Side-chain swaps in a minibinder against a GyrI-like protein

The binder covered a patch of helices, strands and loops on a GyrI-like domain-containing protein from Actinomycetes. This surface combined aromatic side chains, prolines and valines with several acidic residues. The 88-residue minibinder laid its first helix across the patch, with further contacts from a loop and its first strand.

Target sequence: MRTDTLTSPLAVAGIALRTNNLEAAETIPPQWGAFFDGGGVTQIPHRLGDDVVAVYTAFANEGENNDGDYTFVIGCIVPEGSAPPQGLATVTVPASDRLVFPVAAGRPDLVGEAWQQIWARTDLAKTFVADFERYSAEGDIEISIGVRPQQ

Starting binder sequence: SRGRRERLILFLLKLMGRVIAALKESFRARARDIKFEVEMRKVGDDDREVVDVNVYFEDGRGVLRLITLTVDADSHRVDDVVEEVRSR

All structures and binding changes came from computational prediction, not from laboratory measurement. Each round made one or more swaps in the parent, meaning the best binder so far, and compared the variant with it.

Round 1 combined Ile9→Met, Lys14→Phe and Arg18→His, and predicted binding was far weaker. In the parent, Ile9 nestled among the target's Gly106, Pro108, Tyr135, Gly139 and Ile141, while Lys14 formed a salt bridge with target Asp37, which Arg18 only grazed. The variant could not be placed reliably. Losing the branched side chain's fit or the charge pair may have mattered, but the swaps were not tested separately.

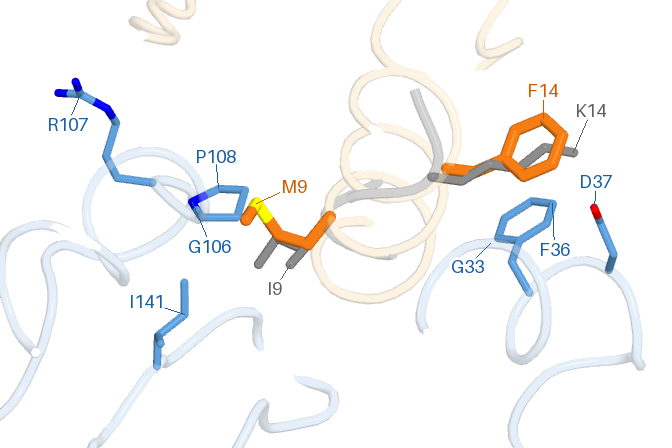
Lys14→Phe and Ile9→Met are overlaid on the parent's pose, with old side chains gray, new ones orange and target residues, including Phe36, Asp37 and Pro108, blue. Here and below, any dashes link polar atoms that lie close in one sampled model; the discussion ignores those that don't recur across predictions.

In round 2, Leu12→Tyr alone made predicted binding much weaker. Leucine had rested on target Pro108, and tyrosine reached Asp109 as well. Elsewhere, however, binder Arg5 lost touch with target Glu138, and binder Glu6 lost its hydrogen bond to the backbone of target Val52. The larger ring may have nudged the helix, gaining one contact at the expense of others.

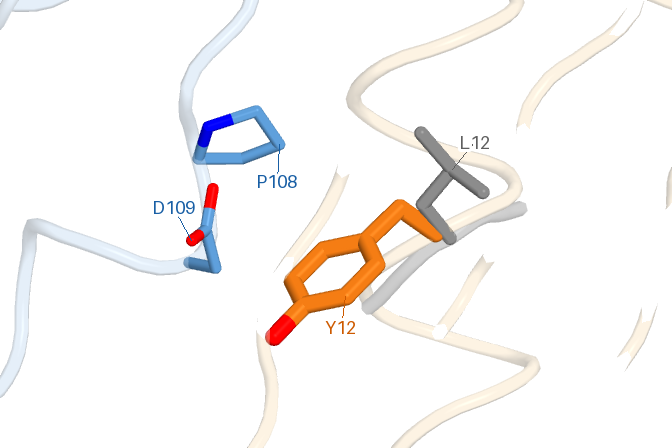
Leu12→Tyr is shown beside target Pro108 and Asp109.

Round 3 tried Leu10→Ile, Phe11→Trp and Ala31→His, which sharply weakened predicted binding. The parent's Leu10 lay against target Trp32 and Val52, its Phe11 against target Phe36, and its Ala31 against target Ala25. No dependable pose emerged for the variant, so altered branching and added bulk both remained possible causes.

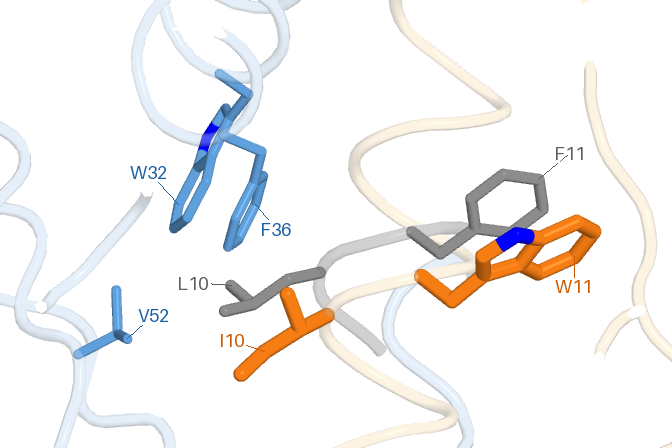
Leu10→Ile and Phe11→Trp appear with target Trp32, Phe36 and Val52.

Round 4 paired Phe11→Leu with Arg18→Asn, and predicted binding was stronger. Leu11 kept the contact with target Phe36, which binder Leu10 now reached too. Asn18 made no lasting contact, where arginine had brushed target Asp37. A smaller side chain at position 11 may have let the helix settle against the aromatic ring, although either swap could have contributed. Both were carried forward.

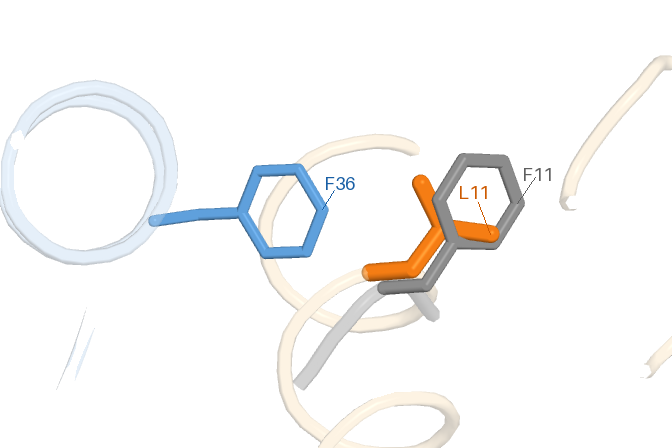
Phe11→Leu is drawn next to target Phe36.

With Glu6→Leu in round 5, predicted binding became stronger. Glutamate had hydrogen-bonded to the backbone of target Val52, but it also sat near the like charge of target Asp51. Leucine gave up that bond, kept the contacts with target Ser136 and Ala137, and packed against Val52 and Tyr135. Relief from repulsion and better nonpolar packing probably outweighed the lost bond. This variant became the parent.

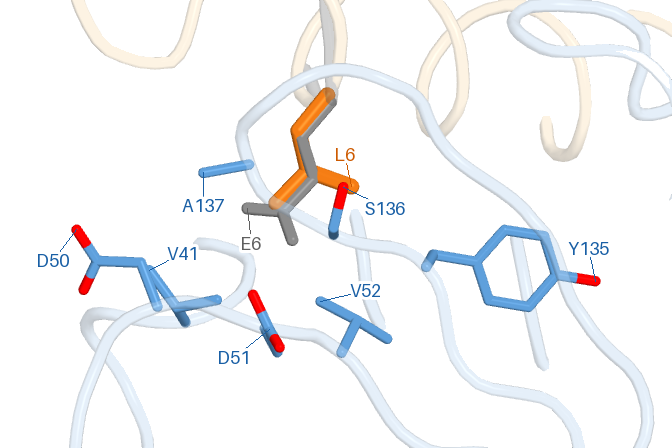
Glu6→Leu is shown among target Asp51, Val52, Tyr135, Ser136 and Ala137.

Round 6 introduced Lys14→Tyr, Ala31→Pro and Val38→Phe, leaving predicted binding about the same. Pro31 added a contact with target Glu26, and Phe38 one with target Pro108. Meanwhile, the salt bridge to target Asp37 disappeared, as did the contacts of binder Leu10 with target Phe36 and binder Met16 with target Pro108. Gains and losses may have cancelled, and the parent was kept.

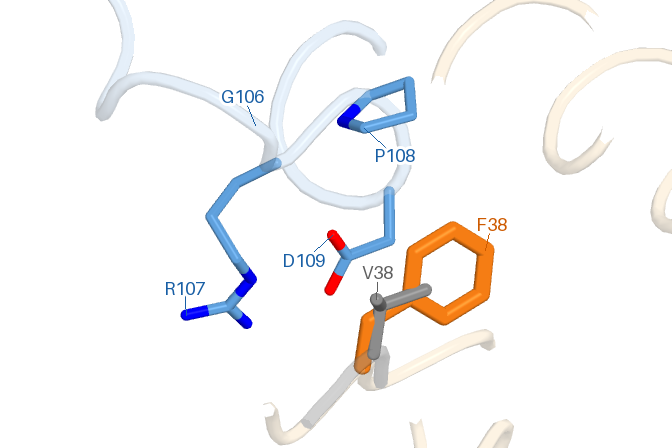
Val38→Phe appears alongside target Gly106, Arg107, Pro108 and Asp109.

In round 7, Leu11→Phe, Leu13→Phe and Val38→Phe made no real difference to predicted binding. The rings at positions 11 and 13 touched the same target residues as the leucines had. Phe38 again reached target Pro108 and preserved the backbone hydrogen bonds to target Arg107 and Asp109. Extra aromatic bulk brought no net benefit, and the swaps were dropped.

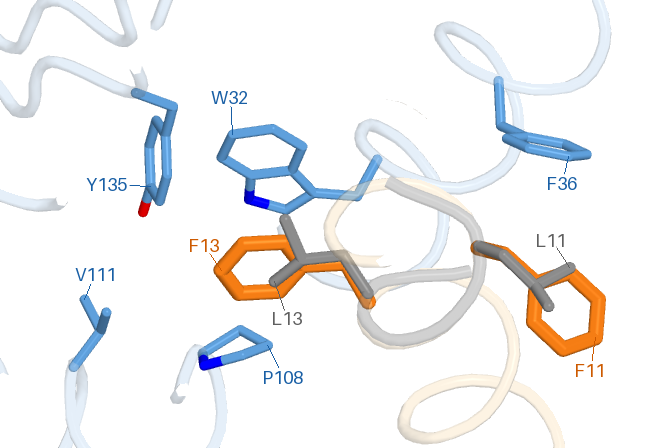
Leu13→Phe and Leu11→Phe are shown with target Trp32, Phe36, Pro108 and Tyr135.

Round 8 tested Glu37→Tyr, and predicted binding was essentially unchanged. Glutamate had only skimmed target Arg107 and Asp109, whereas tyrosine leaned on Arg107. This strand position seemed too peripheral for the new contact to matter, and the parent stayed.

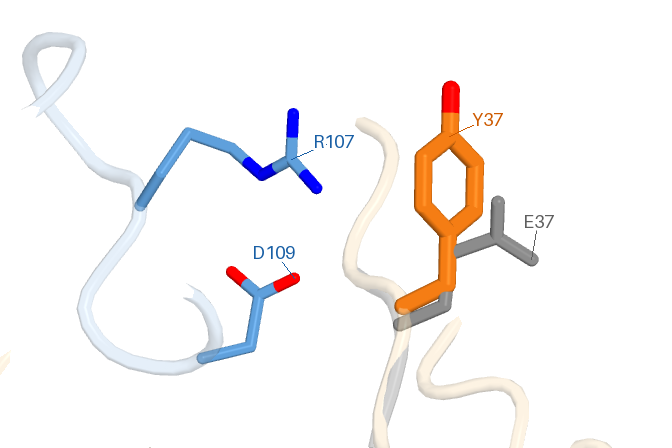
Glu37→Tyr is drawn near target Arg107 and Asp109.

After Arg7→Leu, Ala31→Asn and Glu37→Lys in round 9, predicted binding stayed about level. Leu7 packed against target Phe36, which arginine had hardly reached, Asn31 added a hydrogen bond to the backbone of target Ala25, and Lys37 remained marginal. Binder Arg2 also gained a salt bridge with target Glu138, and binder Gly3 a backbone hydrogen bond with target Ala137. The contacts did not explain the lack of improvement, and none of the swaps was kept.

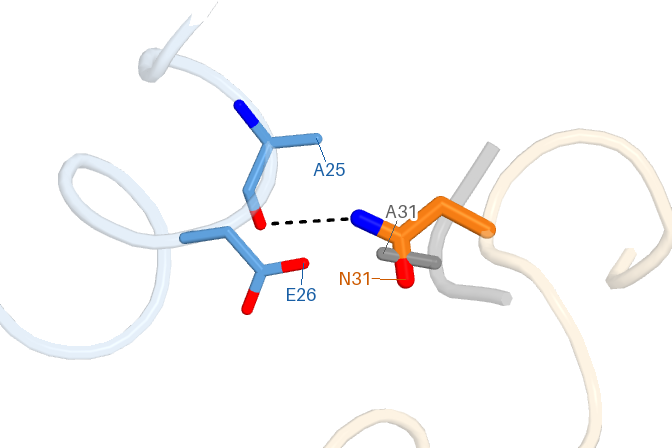
Ala31→Asn appears beside target Ala25 and Glu26.

Round 10 brought Leu13→Met, Glu37→Arg and Val38→Leu, with predicted binding much as before. Met13 kept leucine's partners, Arg37 formed a salt bridge with target Glu113, and Leu38 reached target Pro108 while holding its backbone bonds. Perhaps offsetting this, binder Leu10 lost contact with target Val52, and binder Leu12 with target Pro108. The parent was retained.

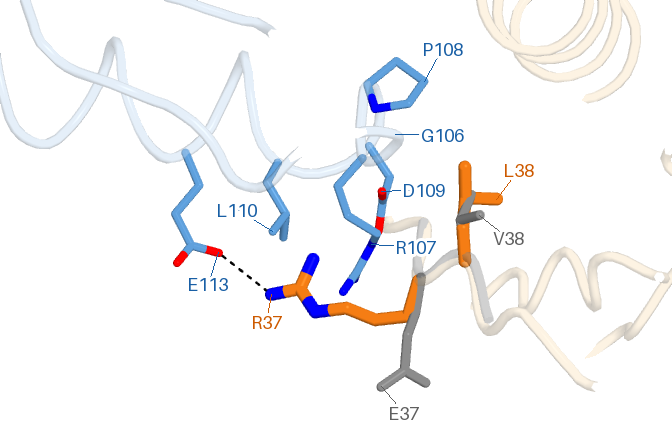
Val38→Leu and Glu37→Arg are shown with target Arg107, Pro108, Asp109 and Glu113.

Round 11 combined Leu13→Tyr, Phe27→Lys and Asp79→Glu, and predicted binding came out stronger. Tyr13 kept leucine's packing against target Trp32, Pro108 and Tyr135 and added a hydrogen bond to Tyr135. Binder Arg2 also paired with target Glu138. Positions 27 and 79 had no persistent target contact before or after. Since variants with phenylalanine or methionine at position 13 had not improved, the tyrosine hydroxyl was a plausible contributor, though no variant isolated it. All three swaps passed into the new parent.

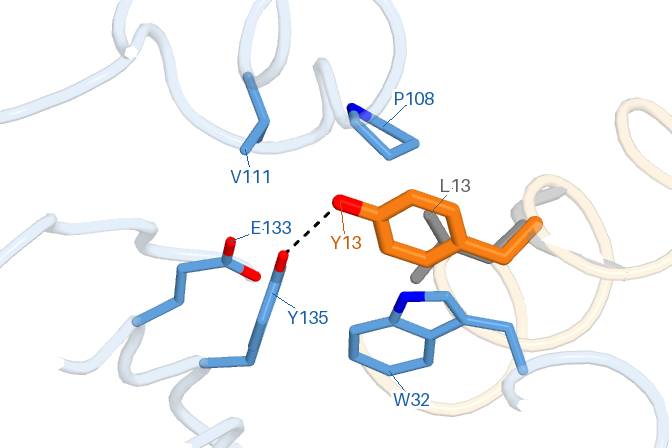
Leu13→Tyr is drawn among target Trp32, Pro108, Val111, Glu133 and Tyr135.

In round 12, Leu6→His and Lys24→Phe left predicted binding far weaker. The parent's Leu6 had packed against target Val52 and Tyr135, among others, and its Lys24 had formed a salt bridge with target Glu26. The variant's placement was too uncertain to read contacts from. A more polar residue at position 6, the missing charge at 24, or both could have been responsible.

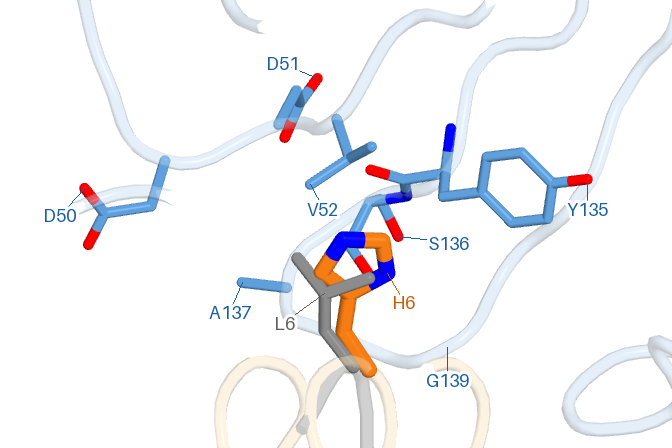
Leu6→His is overlaid on the parent's pose near target Asp51, Val52 and Tyr135.

Round 13 made the single swap Leu6→Arg, which weakened predicted binding. Arginine reached target Asp50 and hydrogen-bonded to its backbone, but lost leucine's contact with target Tyr135. Leucine had now outranked both a negative and a positive residue here, suggesting that the site rewarded nonpolar packing despite its acidic neighbors.

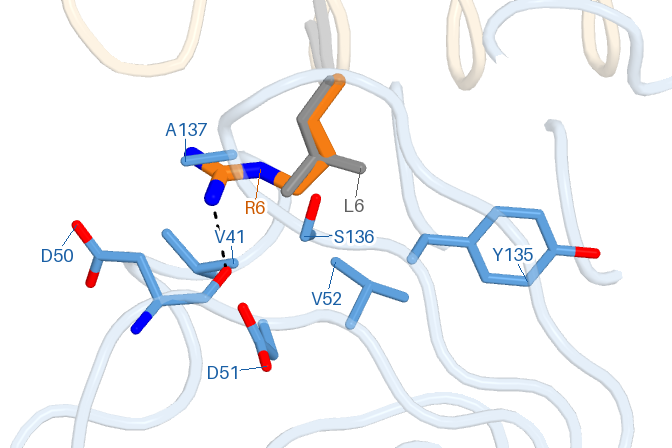
Leu6→Arg appears with target Asp50, Asp51, Val52 and Tyr135.

With Leu10→Phe and Glu37→Lys in round 14, predicted binding was much weaker. In this parent, Leu10 touched target Trp32, Phe35 and Val52. Phenylalanine traded Phe35 for Phe36 and Tyr135, and the binder shifted. Its Arg2 and Arg5 left target Glu138 for other partners, and its Leu6 came off target Val52. Lys37 made no stable contact and had been tolerated in round 9, so crowding by the ring was the likelier cause.

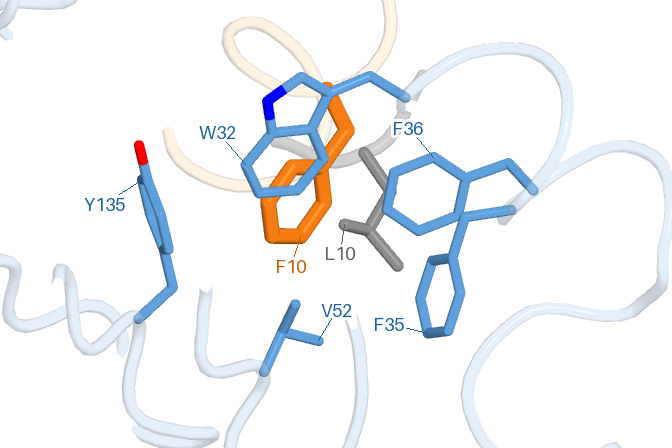
Leu10→Phe is shown among target Trp32, Phe35, Phe36, Val52 and Tyr135.

Round 15 paired Leu6→Ser with Val38→Asn, and predicted binding weakened greatly. Both swaps put polar groups where nonpolar side chains had packed, Leu6 against target Val52 and Tyr135, and Val38 against target Asp109. Lost packing was a reasonable explanation, but there was no trustworthy pose to check it against.

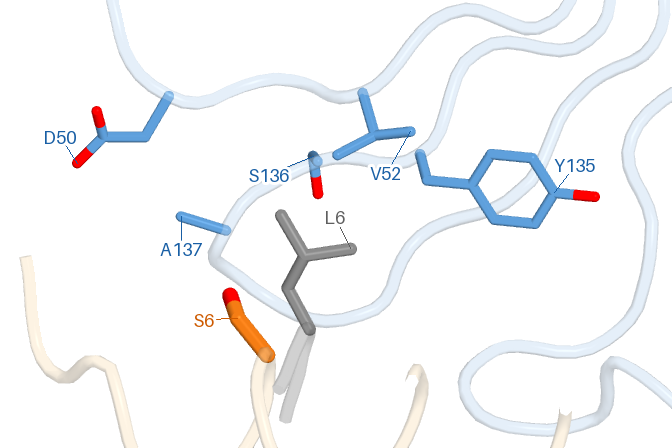
Leu6→Ser is overlaid on the parent's pose beside target Val52, Tyr135, Ser136 and Ala137.

Round 16 tried Arg2→Lys, Leu6→Val and Leu10→Phe, giving weaker predicted binding. The salt bridge from position 2 moved from target Glu138 to Asp50, and the shorter Val6 no longer reached target Val52 or Tyr135. Phe10 added target Phe36 and Tyr135, but binder Lys14 lost target Phe36 and binder Ile20 lost target Pro29. Valine may have left more room for the ring than in round 14, yet the parent still ranked higher.

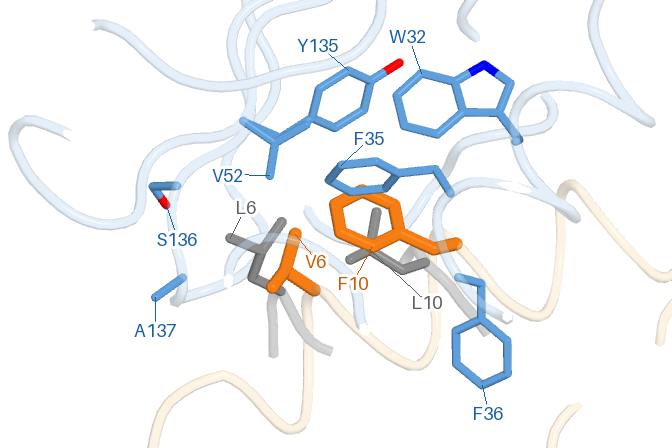
Leu10→Phe and Leu6→Val are drawn with target Trp32, Phe36, Val52, Tyr135 and Ser136.

The best design overall came from round 11, with far stronger predicted binding than the start and a confidently modelled interface. It carried Glu6→Leu, Phe11→Leu, Leu13→Tyr, Arg18→Asn, Phe27→Lys and Asp79→Glu.

Final binder sequence: SRGRRLRLILLLYKLMGNVIAALKESKRARARDIKFEVEMRKVGDDDREVVDVNVYFEDGRGVLRLITLTVDADSHRVEDVVEEVRSR

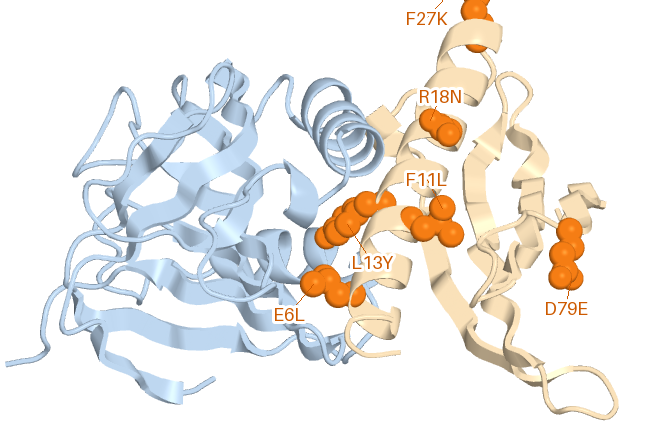
The whole final complex is shown with the target pale blue, the binder pale orange and the side chains that differ from the start as orange spheres.

Against this target, the predictions favored a helix with a closely fitted nonpolar face. Binder Leu6 covered target Val52 and Tyr135, binder Ile9 and Leu12 met target Pro108, and binder Leu10 and Leu11 lay against the target's aromatic cluster of Trp32, Phe35 and Phe36. Position 13 accepted several large side chains, and the best design used a tyrosine that both packed and hydrogen-bonded to target Tyr135.

Around that core, the favored design kept salt bridges from binder Arg2, Lys14 and Lys24 to target Glu138, Asp37 and Glu26, respectively. It also kept a nonpolar residue at position 38, whose backbone bonded to target Arg107 and Asp109, while position 37 tolerated varied chemistry. The predictions argued against charge at position 6 and tyrosine at 12. Less directly, because those swaps came in groups, they also disfavored small or polar residues at 6 and phenylalanine at 10.